# Designing a minibinder for a glutaredoxin domain-containing protein

The target is a glutaredoxin domain-containing protein from Gammaproteobacteria.

Target sequence: MPLKALALLLFSLVIADYFHLLEPRLTPNNKSVILYSTSWCRYCEQARDFFTRQNIHFIEKDIERDPIARQEYEQYHGQGVPLIVINDTLMQGFQARRFQQLYEK

Starting binder: SNEEAFEELLEMIEDVDEETRERAIEIFREQAADPSVTATVRLNPDHDAVEFAFLADDPEDRFYMPFFLKRA

Structure prediction before any mutation:
């Protein structure tokens, strides 16, 4: 491989890693994932994109459109969006490292 | 500075109920305890929320959350 092509490949790999294109894949499991969200929630989009990239099946419930979802959210003492429930464990907001720890625990 | 961000938060939550105010302060103090974390708060009046952002050096430790206000 010529030196210029190797340099472009290495640069592309650095950029891809920065944008999470080479992030490790999580081990599939049978845990339930529920995403409580709103239509305007920018950080819910980050969670949704992460679940899609990882092929994680999840149920999304809009707490402004669905009164049952709102009641469940209040029962969990939700304080912002997203609220993510992994089986019985709650995660307020989205942080990729914390989700991975809870999901693969 | 994180002190200035905390003072801004206190102004944004002056009219909220006590439980919501205590929880907002708890989140800020917990996430901004590390002085290397840059904390910001921004009011989102369209949705009656405070948008928290806590920018740790490691991107995987960064924390973002719109926090809903419950007015007293």
């Amino acid at each position: 491989m010529p030196l210029k092509a190797l340099a472009l490949l290495l640069f592309s790999l650095v950029i891809a890693d920065y944008f999470h294109l080479l992030e490790p894949r999580l081990t599939p499991n049978n845990k339930s994932v529920i995403l409580y969200s709103t239509s305007w929630c920018r950080y819910c989009e980050q969670a949704r994109d992460f679940f899609t990239r990882q092929n994680i099946h999840f149920i999304e419930k809009d707490i402004e459109r669905d009164p049952i979802a709102r009641q469940e959210y209040e029962q969990y003492h939700g304080q912002g969006v997203p609220l993510i429930v992994i089986n019985d464990t709650l995660m307020q907001g989205f942080q990729a490292r914390r989700f991975q720890q809870l999901y693969e625990k | 500075s994180n002190e200035e961000a905390f003072e801004e938060l206190l102004e944004m939550i002056e009219d909220v109920d006590e439980e919501t105010r205590e929880r907002a302060i708890e989140i800020f103090r917990e996430q901004a305890a590390d002085p290397s974390v840059t904390a910001t708060v921004r009011l989102n009046p369209d949705h009656d929320a405070v948008e928290f952002a806590f920018l740790a050096d490691d991107p995987e430790d960064r924390f973002y959350m719109p926090f809903f206000l419950k007015r007293a």

Every structure and binding effect described here is computed, not measured.

## 1. F68E

Problem: The starting binder is our first reference. Its Phe68, in strand 3, rests against target Trp40, Tyr73, Gly80 and Val81, and its backbone hydrogen-bonds to target Gln79. Does the replacement F68E impair binding?

Solution: Yes, predicted binding is impaired, and the variant has no reliable placement on the target. Glutamate probably suits this largely nonpolar patch poorly, since burying its charge means giving up water.

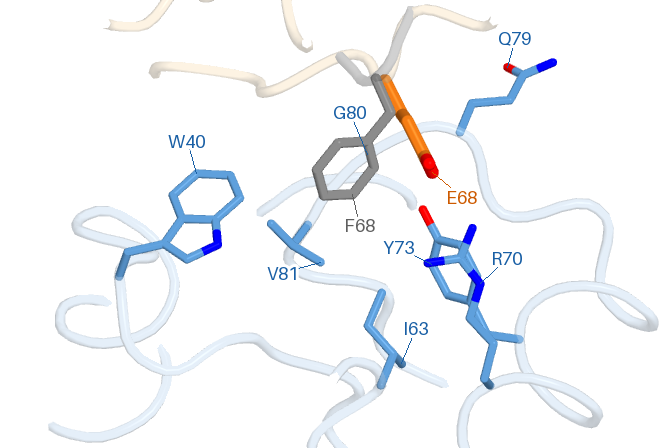
F68E overlaid on the reference pose near target Trp40, Tyr73 and Val81, with the old side chain gray, the new one orange and target residues blue. These views use one predicted model apiece and draw its polar contacts as dashes; the text goes by what most predictions agree on, which may be fewer bonds.

## 2. D61S/Y64F

Problem: Binder Asp61, in a loop, forms a salt bridge with target Arg97 and a backbone hydrogen bond to target Gln95. Binder Tyr64, in strand 3, lies against target Tyr43. Would D61S/Y64F bind any differently from the reference?

Solution: Yes, it is predicted to bind more weakly, with an uncertain pose. Serine cannot supply the bridge's negative charge, and phenylalanine lacks tyrosine's hydroxyl. Either loss could be responsible.

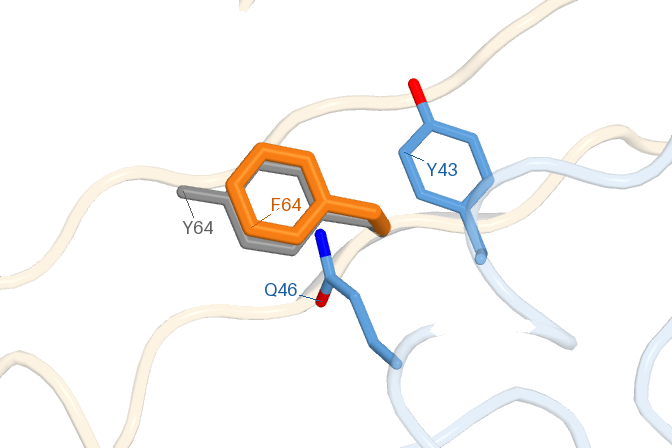
Y64F beside target Tyr43 and Gln46.

## 3. Y64P/F67P

Problem: In the binder's strand 3, Tyr64 meets target Tyr43 and Phe67 meets target Gln79. How would Y64P/F67P change the interaction?

Solution: It would be expected to weaken it, and no dependable binding arrangement emerges. Proline has no backbone NH and restricts the chain's shape, so two prolines may distort the strand as well as remove two aromatic surfaces.

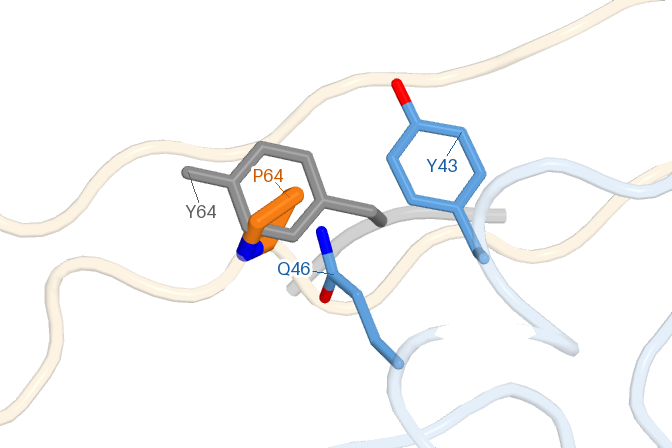
Y64P overlaid on the reference pose near target Tyr43 and Gln46.

## 4. R23K/R62H

Problem: Binder Arg23, in helix 2, leans on target Gln79 and hydrogen-bonds to it. Binder Arg62, in a loop, only grazes target Phe94 and Gln95. Is R23K/R62H likely to make the binder stickier?

Solution: No, predicted binding is about the same, so the reference stays. Lys23 still leans on Gln79 but without the hydrogen bond, His62 remains peripheral, and binder Glu60 gains a backbone hydrogen bond with target Ala96. Either neither arginine contributes much, or the gains and losses cancel.

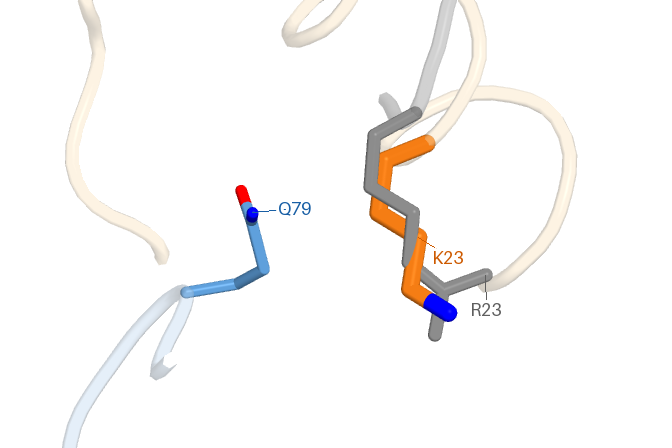
R23K next to target Gln79.

## 5. F63Y/Y64I

Problem: Binder Phe63, in strand 3, covers target Gln92 and Gly93, while its neighbor Tyr64 contacts target Tyr43. Does F63Y/Y64I impair binding?

Solution: Yes, modelled binding suffers, and the pose becomes doubtful. The added hydroxyl at 63 may be awkward to accommodate, or isoleucine may fail to reproduce the ring's contact with Tyr43. This variant cannot separate the two.

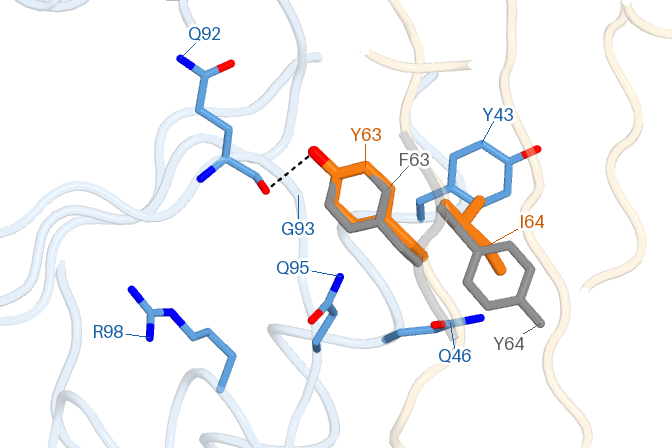
F63Y/Y64I near target Tyr43, Gln46, Gln92 and Gly93.

## 6. R23A

Problem: From helix 2, binder Arg23 offers target Gln79 both a hydrogen bond and side-chain contact. Would R23A bind any differently from the reference?

Solution: Yes, it is predicted to bind more strongly, and it becomes the new reference. Ala23 hardly reaches Gln79, so the contacts do not explain the gain. Perhaps a long, flexible side chain costs more to hold here than it returns, which would also fit the lack of improvement in the lysine variant. Alanine's preference for helices may help too.

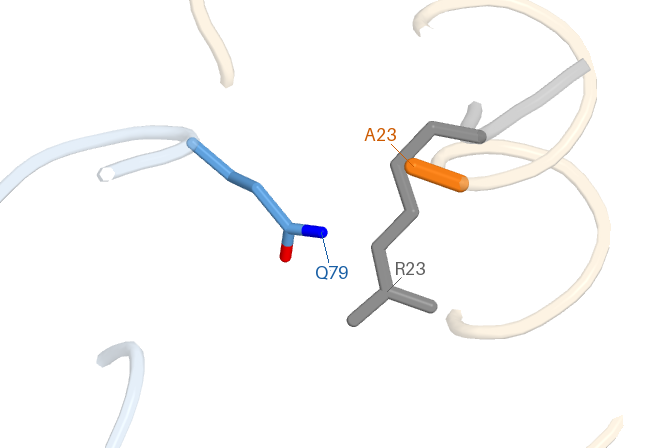
R23A next to target Gln79.

## 7. R62G/F67L

Problem: The binder's loop residue Arg62 brushes target Phe94 and Gln95, and its Phe67 lies against target Gln79. How would R62G/F67L change the interaction?

Solution: It would weaken it greatly, according to the prediction, leaving no trustworthy pose. Leucine lacks the flat face that phenylalanine can present to Gln79, and glycine changes the loop's flexibility. Position 67 is the likelier culprit given its closer contact, but that is an inference.

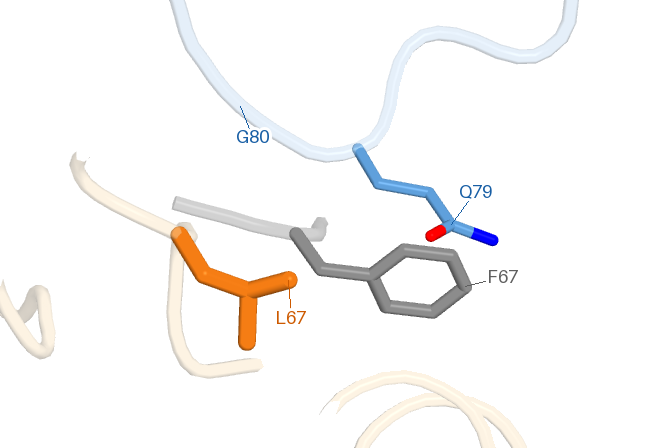
F67L near target Gln79 and Gly80.

## 8. E51Q/D61S

Problem: Binder Glu51, in strand 2, has no persistent target partner. Binder Asp61 pairs with target Arg97 and hydrogen-bonds through the backbone to target Gln95. Is E51Q/D61S likely to make the binder stickier?

Solution: No, it is predicted to be much less sticky, with no settled position on the target. Both replacements remove a negative charge. Two weakened variants now share D61S, which suggests that the Arg97 salt bridge matters, although neither tests it alone.

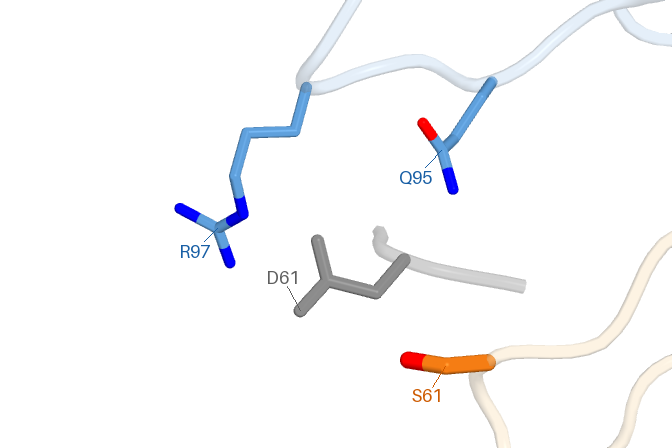
D61S overlaid on the reference pose near target Gln95 and Arg97.

## 9. E51Y

Problem: Binder Glu51 makes no lasting contact with the target from its place in strand 2. Does the single replacement E51Y impair binding?

Solution: Yes, predicted binding is severely impaired, and the complex cannot be modelled with confidence. The reference's contacts do not account for this. Both variants at 51 remove its charge, so a longer-range attraction may matter, and tyrosine's bulk could add crowding.

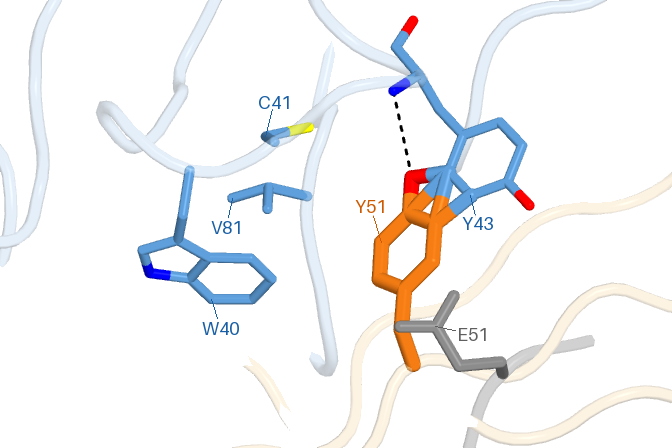
E51Y near target Trp40, Cys41, Tyr43 and Val81.

## 10. I27N/F68L

Problem: Binder Ile27, in helix 2, just reaches target Gln79. Binder Phe68 sits among target Trp40, Tyr73, Gly80 and Val81. Would I27N/F68L bind any differently from the reference?

Solution: Yes, far more weakly in the prediction, and without a convincing pose. Leucine is nonpolar but may fill the site less well than a ring. Asparagine, polar and a poor helix former, could also unsettle helix 2.

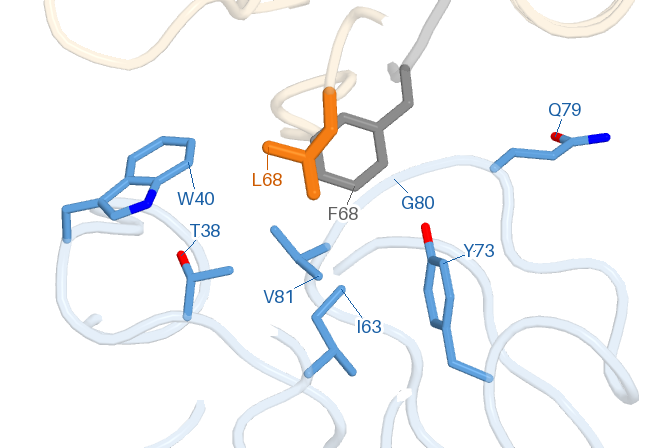
F68L among target Trp40, Ile63, Tyr73, Gly80 and Val81.

## 11. F63L/F68Y

Problem: Binder Phe63 contacts target Gln92 and Gly93, and binder Phe68 contacts target Trp40, Tyr73, Gly80 and Val81. How would F63L/F68Y change the interaction?

Solution: It would be expected to weaken it sharply, and the binder's placement is unresolved. Leucine gives up a flat surface over Gly93, while tyrosine brings a hydroxyl into a mostly nonpolar site. Either may be at fault, though all the variants at 68 fit a preference for a plain aromatic ring.

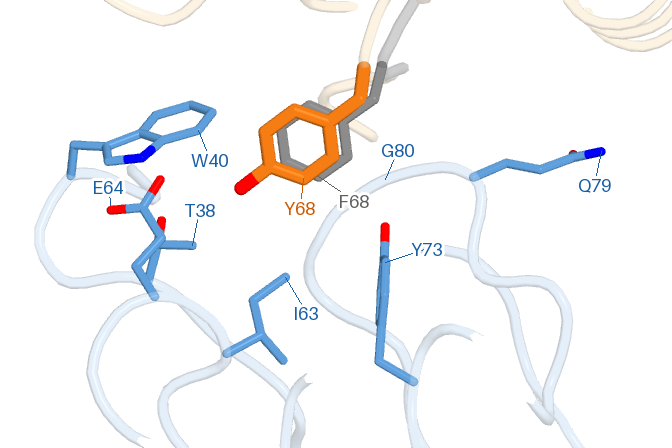
F68Y near target Trp40, Ile63, Glu64 and Tyr73.

## 12. H47V/R62N

Problem: The binder's loop residue His47 both rests on target Trp40 and hydrogen-bonds to it. Binder Arg62 skims target Phe94 and Gln95. Is H47V/R62N likely to make the binder stickier?

Solution: No, the prediction is that it is less sticky. Val47 keeps contact with Trp40 but loses the hydrogen bond, while Asn62 stays as marginal as arginine was. The missing bond is a plausible cause, though the replacements are not tested separately.

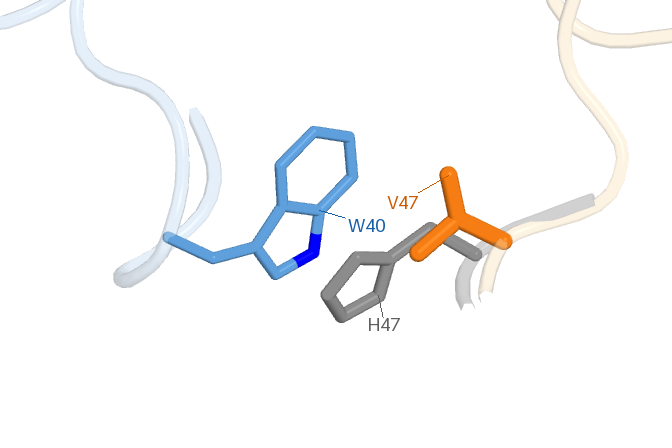
H47V beside target Trp40.

## 13. R62Y/M65I

Problem: Binder Arg62 has only glancing contact with target Phe94 and Gln95. Binder Met65, in strand 3, lies against target Gln79, Gln92 and Gly93. Does R62Y/M65I impair binding?

Solution: Yes, predicted binding drops steeply, and no credible pose remains. Isoleucine branches close to the backbone and may not follow the surface as slender, flexible methionine does. A bulky tyrosine in the loop could also contribute.

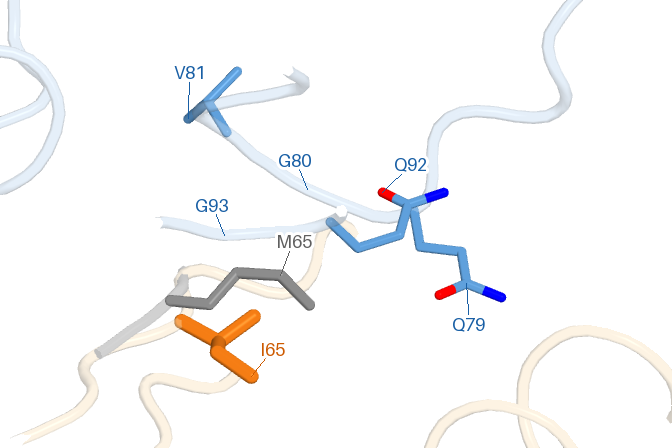
M65I overlaid on the reference pose near target Gln79, Gln92 and Gly93.

## 14. K70E

Problem: Binder Lys70, in the loop after strand 3, forms a salt bridge with target Glu74 in the reference. Would K70E bind any differently?

Solution: Yes, it is computed to bind much more weakly, and its position on the target is unclear. Reversing the charge probably turns attraction to Glu74 into repulsion.

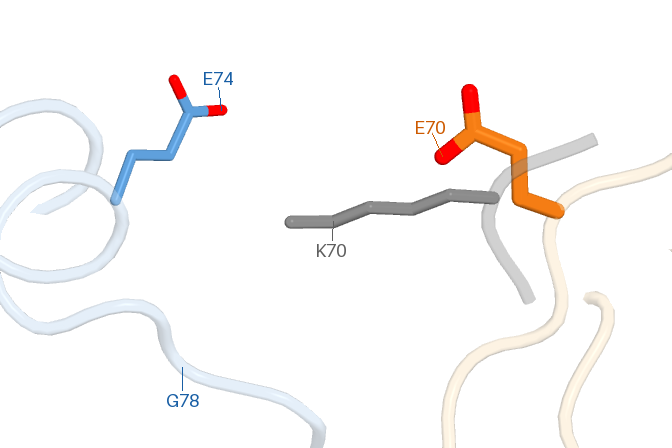
K70E near target Glu74 and Gly78.

## 15. F63N/F67Y

Problem: Binder Phe63 lies over target Gln92 and Gly93, and binder Phe67 adjoins target Gln79. How would F63N/F67Y change the interaction?

Solution: It would weaken it substantially in the model, which finds no reliable arrangement. Asparagine replaces a broad nonpolar face with a small polar group, and tyrosine adds a hydroxyl that may lack a partner. Either could disturb the fit of strand 3.

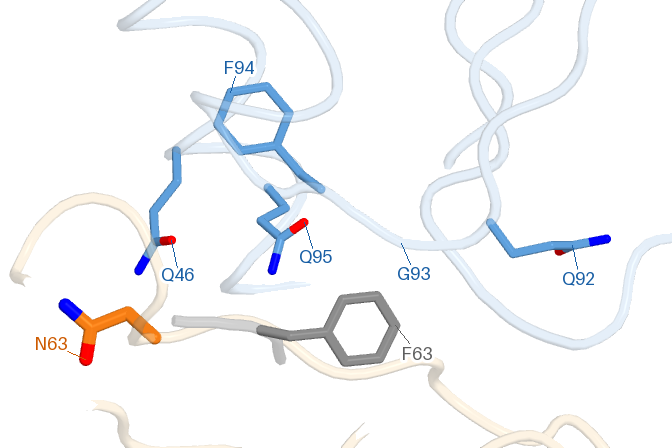
F63N overlaid on the reference pose near target Gln92, Gly93 and Phe94.

## 16. R62G/P66V

Problem: Binder Arg62 lightly touches target Phe94 and Gln95. Binder Pro66, in strand 3, contacts target Trp40 and Val81 and shares a backbone hydrogen bond with Val81. Is R62G/P66V likely to make the binder stickier?

Solution: Yes, it is predicted to be much stickier, and it becomes the reference, carrying R23A with it. Val66 keeps proline's contacts and also meets target Tyr43. Gly62 remains peripheral, now grazing target Ala96 too. Binder Tyr64 gains contact with target Gln46 and a backbone hydrogen bond with target Phe94.

Valine favors strands and restores a backbone NH, so it may let strand 3 lie more snugly, while glycine may ease the turn before it. Neither can be credited alone. Still, glycine's presence here strengthens the suspicion against F67L in variant 7.

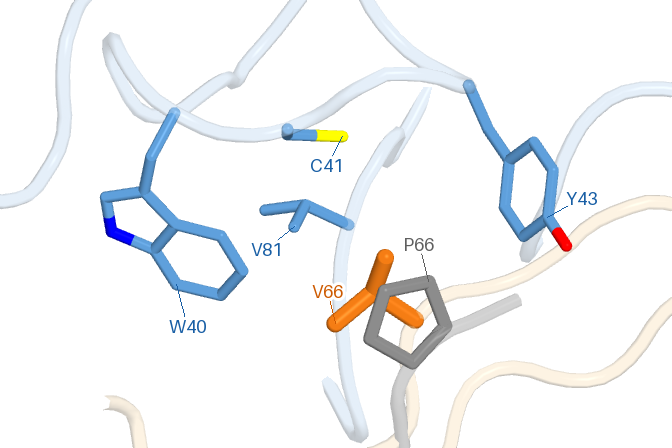
P66V among target Trp40, Cys41, Tyr43 and Val81.

## 17. M65N

Problem: Binder Met65 rests against target Gln79, Gln92 and Gly93. Does M65N impair binding?

Solution: Yes, predicted binding is impaired. Asn65 hydrogen-bonds to Gln92 and to the backbones of Gln79 and Gly93, but stays closely packed only against Gly93. Meanwhile binder Tyr64 loses target Gln46, and binder Phe68 loses its backbone bond with Gln79. The new polar bonds apparently fail to repay the lost packing and the cost of shedding water. As with isoleucine, methionine's reach may be what is missing.

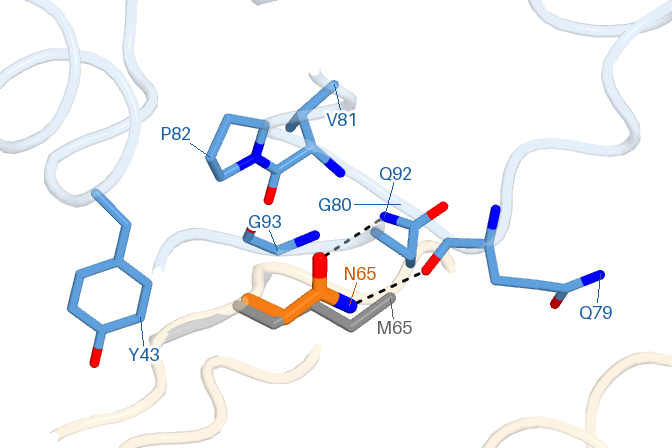
M65N near target Gln79, Gln92 and Gly93.

## 18. I27Q/A49L

Problem: Binder Ile27 scarcely contacts target Gln79, and binder Ala49, in strand 2, has no consistent target contact. Would I27Q/A49L bind any differently from the reference?

Solution: Yes, it is expected to bind more weakly. Gln27 stays at the fringe of Gln79. Leu49 reaches target Trp40, but binder His47 loses its hydrogen bond to that residue. Leucine may crowd the histidine, echoing the lost bond in variant 12, though an effect of Gln27 cannot be excluded.

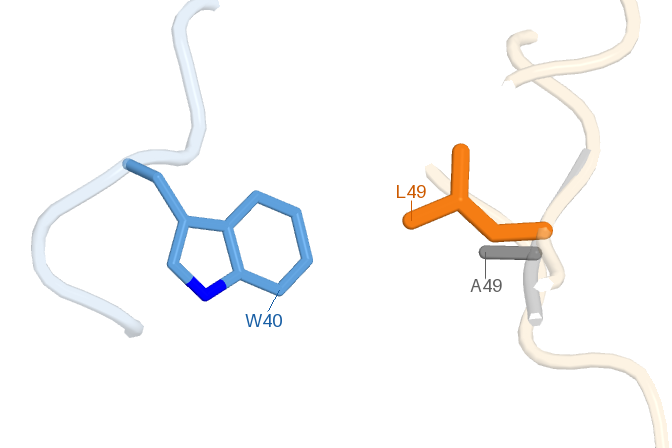
A49L beside target Trp40.

## What this target wants from a binder

The best design is variant 16, which carries R23A/R62G/P66V. It has a confidently modelled interface and is predicted to bind far better than the starting binder.

Final binder: SNEEAFEELLEMIEDVDEETREAAIEIFREQAADPSVTATVRLNPDHDAVEFAFLADDPEDGFYMVFFLKRA

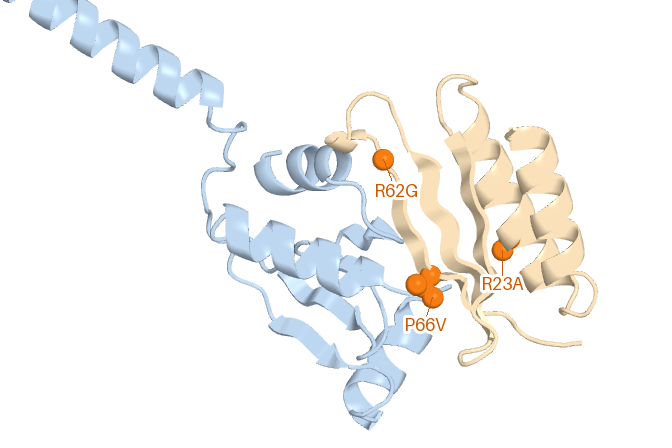
The final complex, with the target pale blue, the binder pale orange and the side chains changed from the start shown as orange spheres.

The predictions favor an interface built on binder strand 3, with backbone hydrogen bonds from Tyr64, Val66 and Phe68 to target Phe94, Val81 and Gln79, respectively. Position 68 prefers phenylalanine among target Trp40, Ile63, Tyr73, Gly80 and Val81. Position 65 prefers a long, flexible, nonpolar side chain, and valine suits 66 when paired with glycine at 62. The rings of binder Phe63, Tyr64 and Phe67 appear worth keeping against target Gly93, Tyr43 and Gln79, though they are changed only in combinations.

Around this strand, the predictions favor complementary polar groups. Binder Asp58, Glu60 and Asp61 all pair with target Arg97. In the final model, binder Glu51 forms a salt bridge with target Arg42, a possible reason for its sensitivity. Binder His47 hydrogen-bonds to target Trp40. Lysine is preferred to glutamate at binder position 70, although its bridge to target Glu74 is not among the final contacts. At binder position 23, a small alanine does better than arginine.

The predictions argue against prolines in strand 3, charge at 68, a short polar residue at 65, removal of the acids at 51 and 61, and bulk that disturbs His47. An extra side-chain hydrogen bond is no guarantee of stronger predicted binding, especially when it comes at the expense of the strand's fit.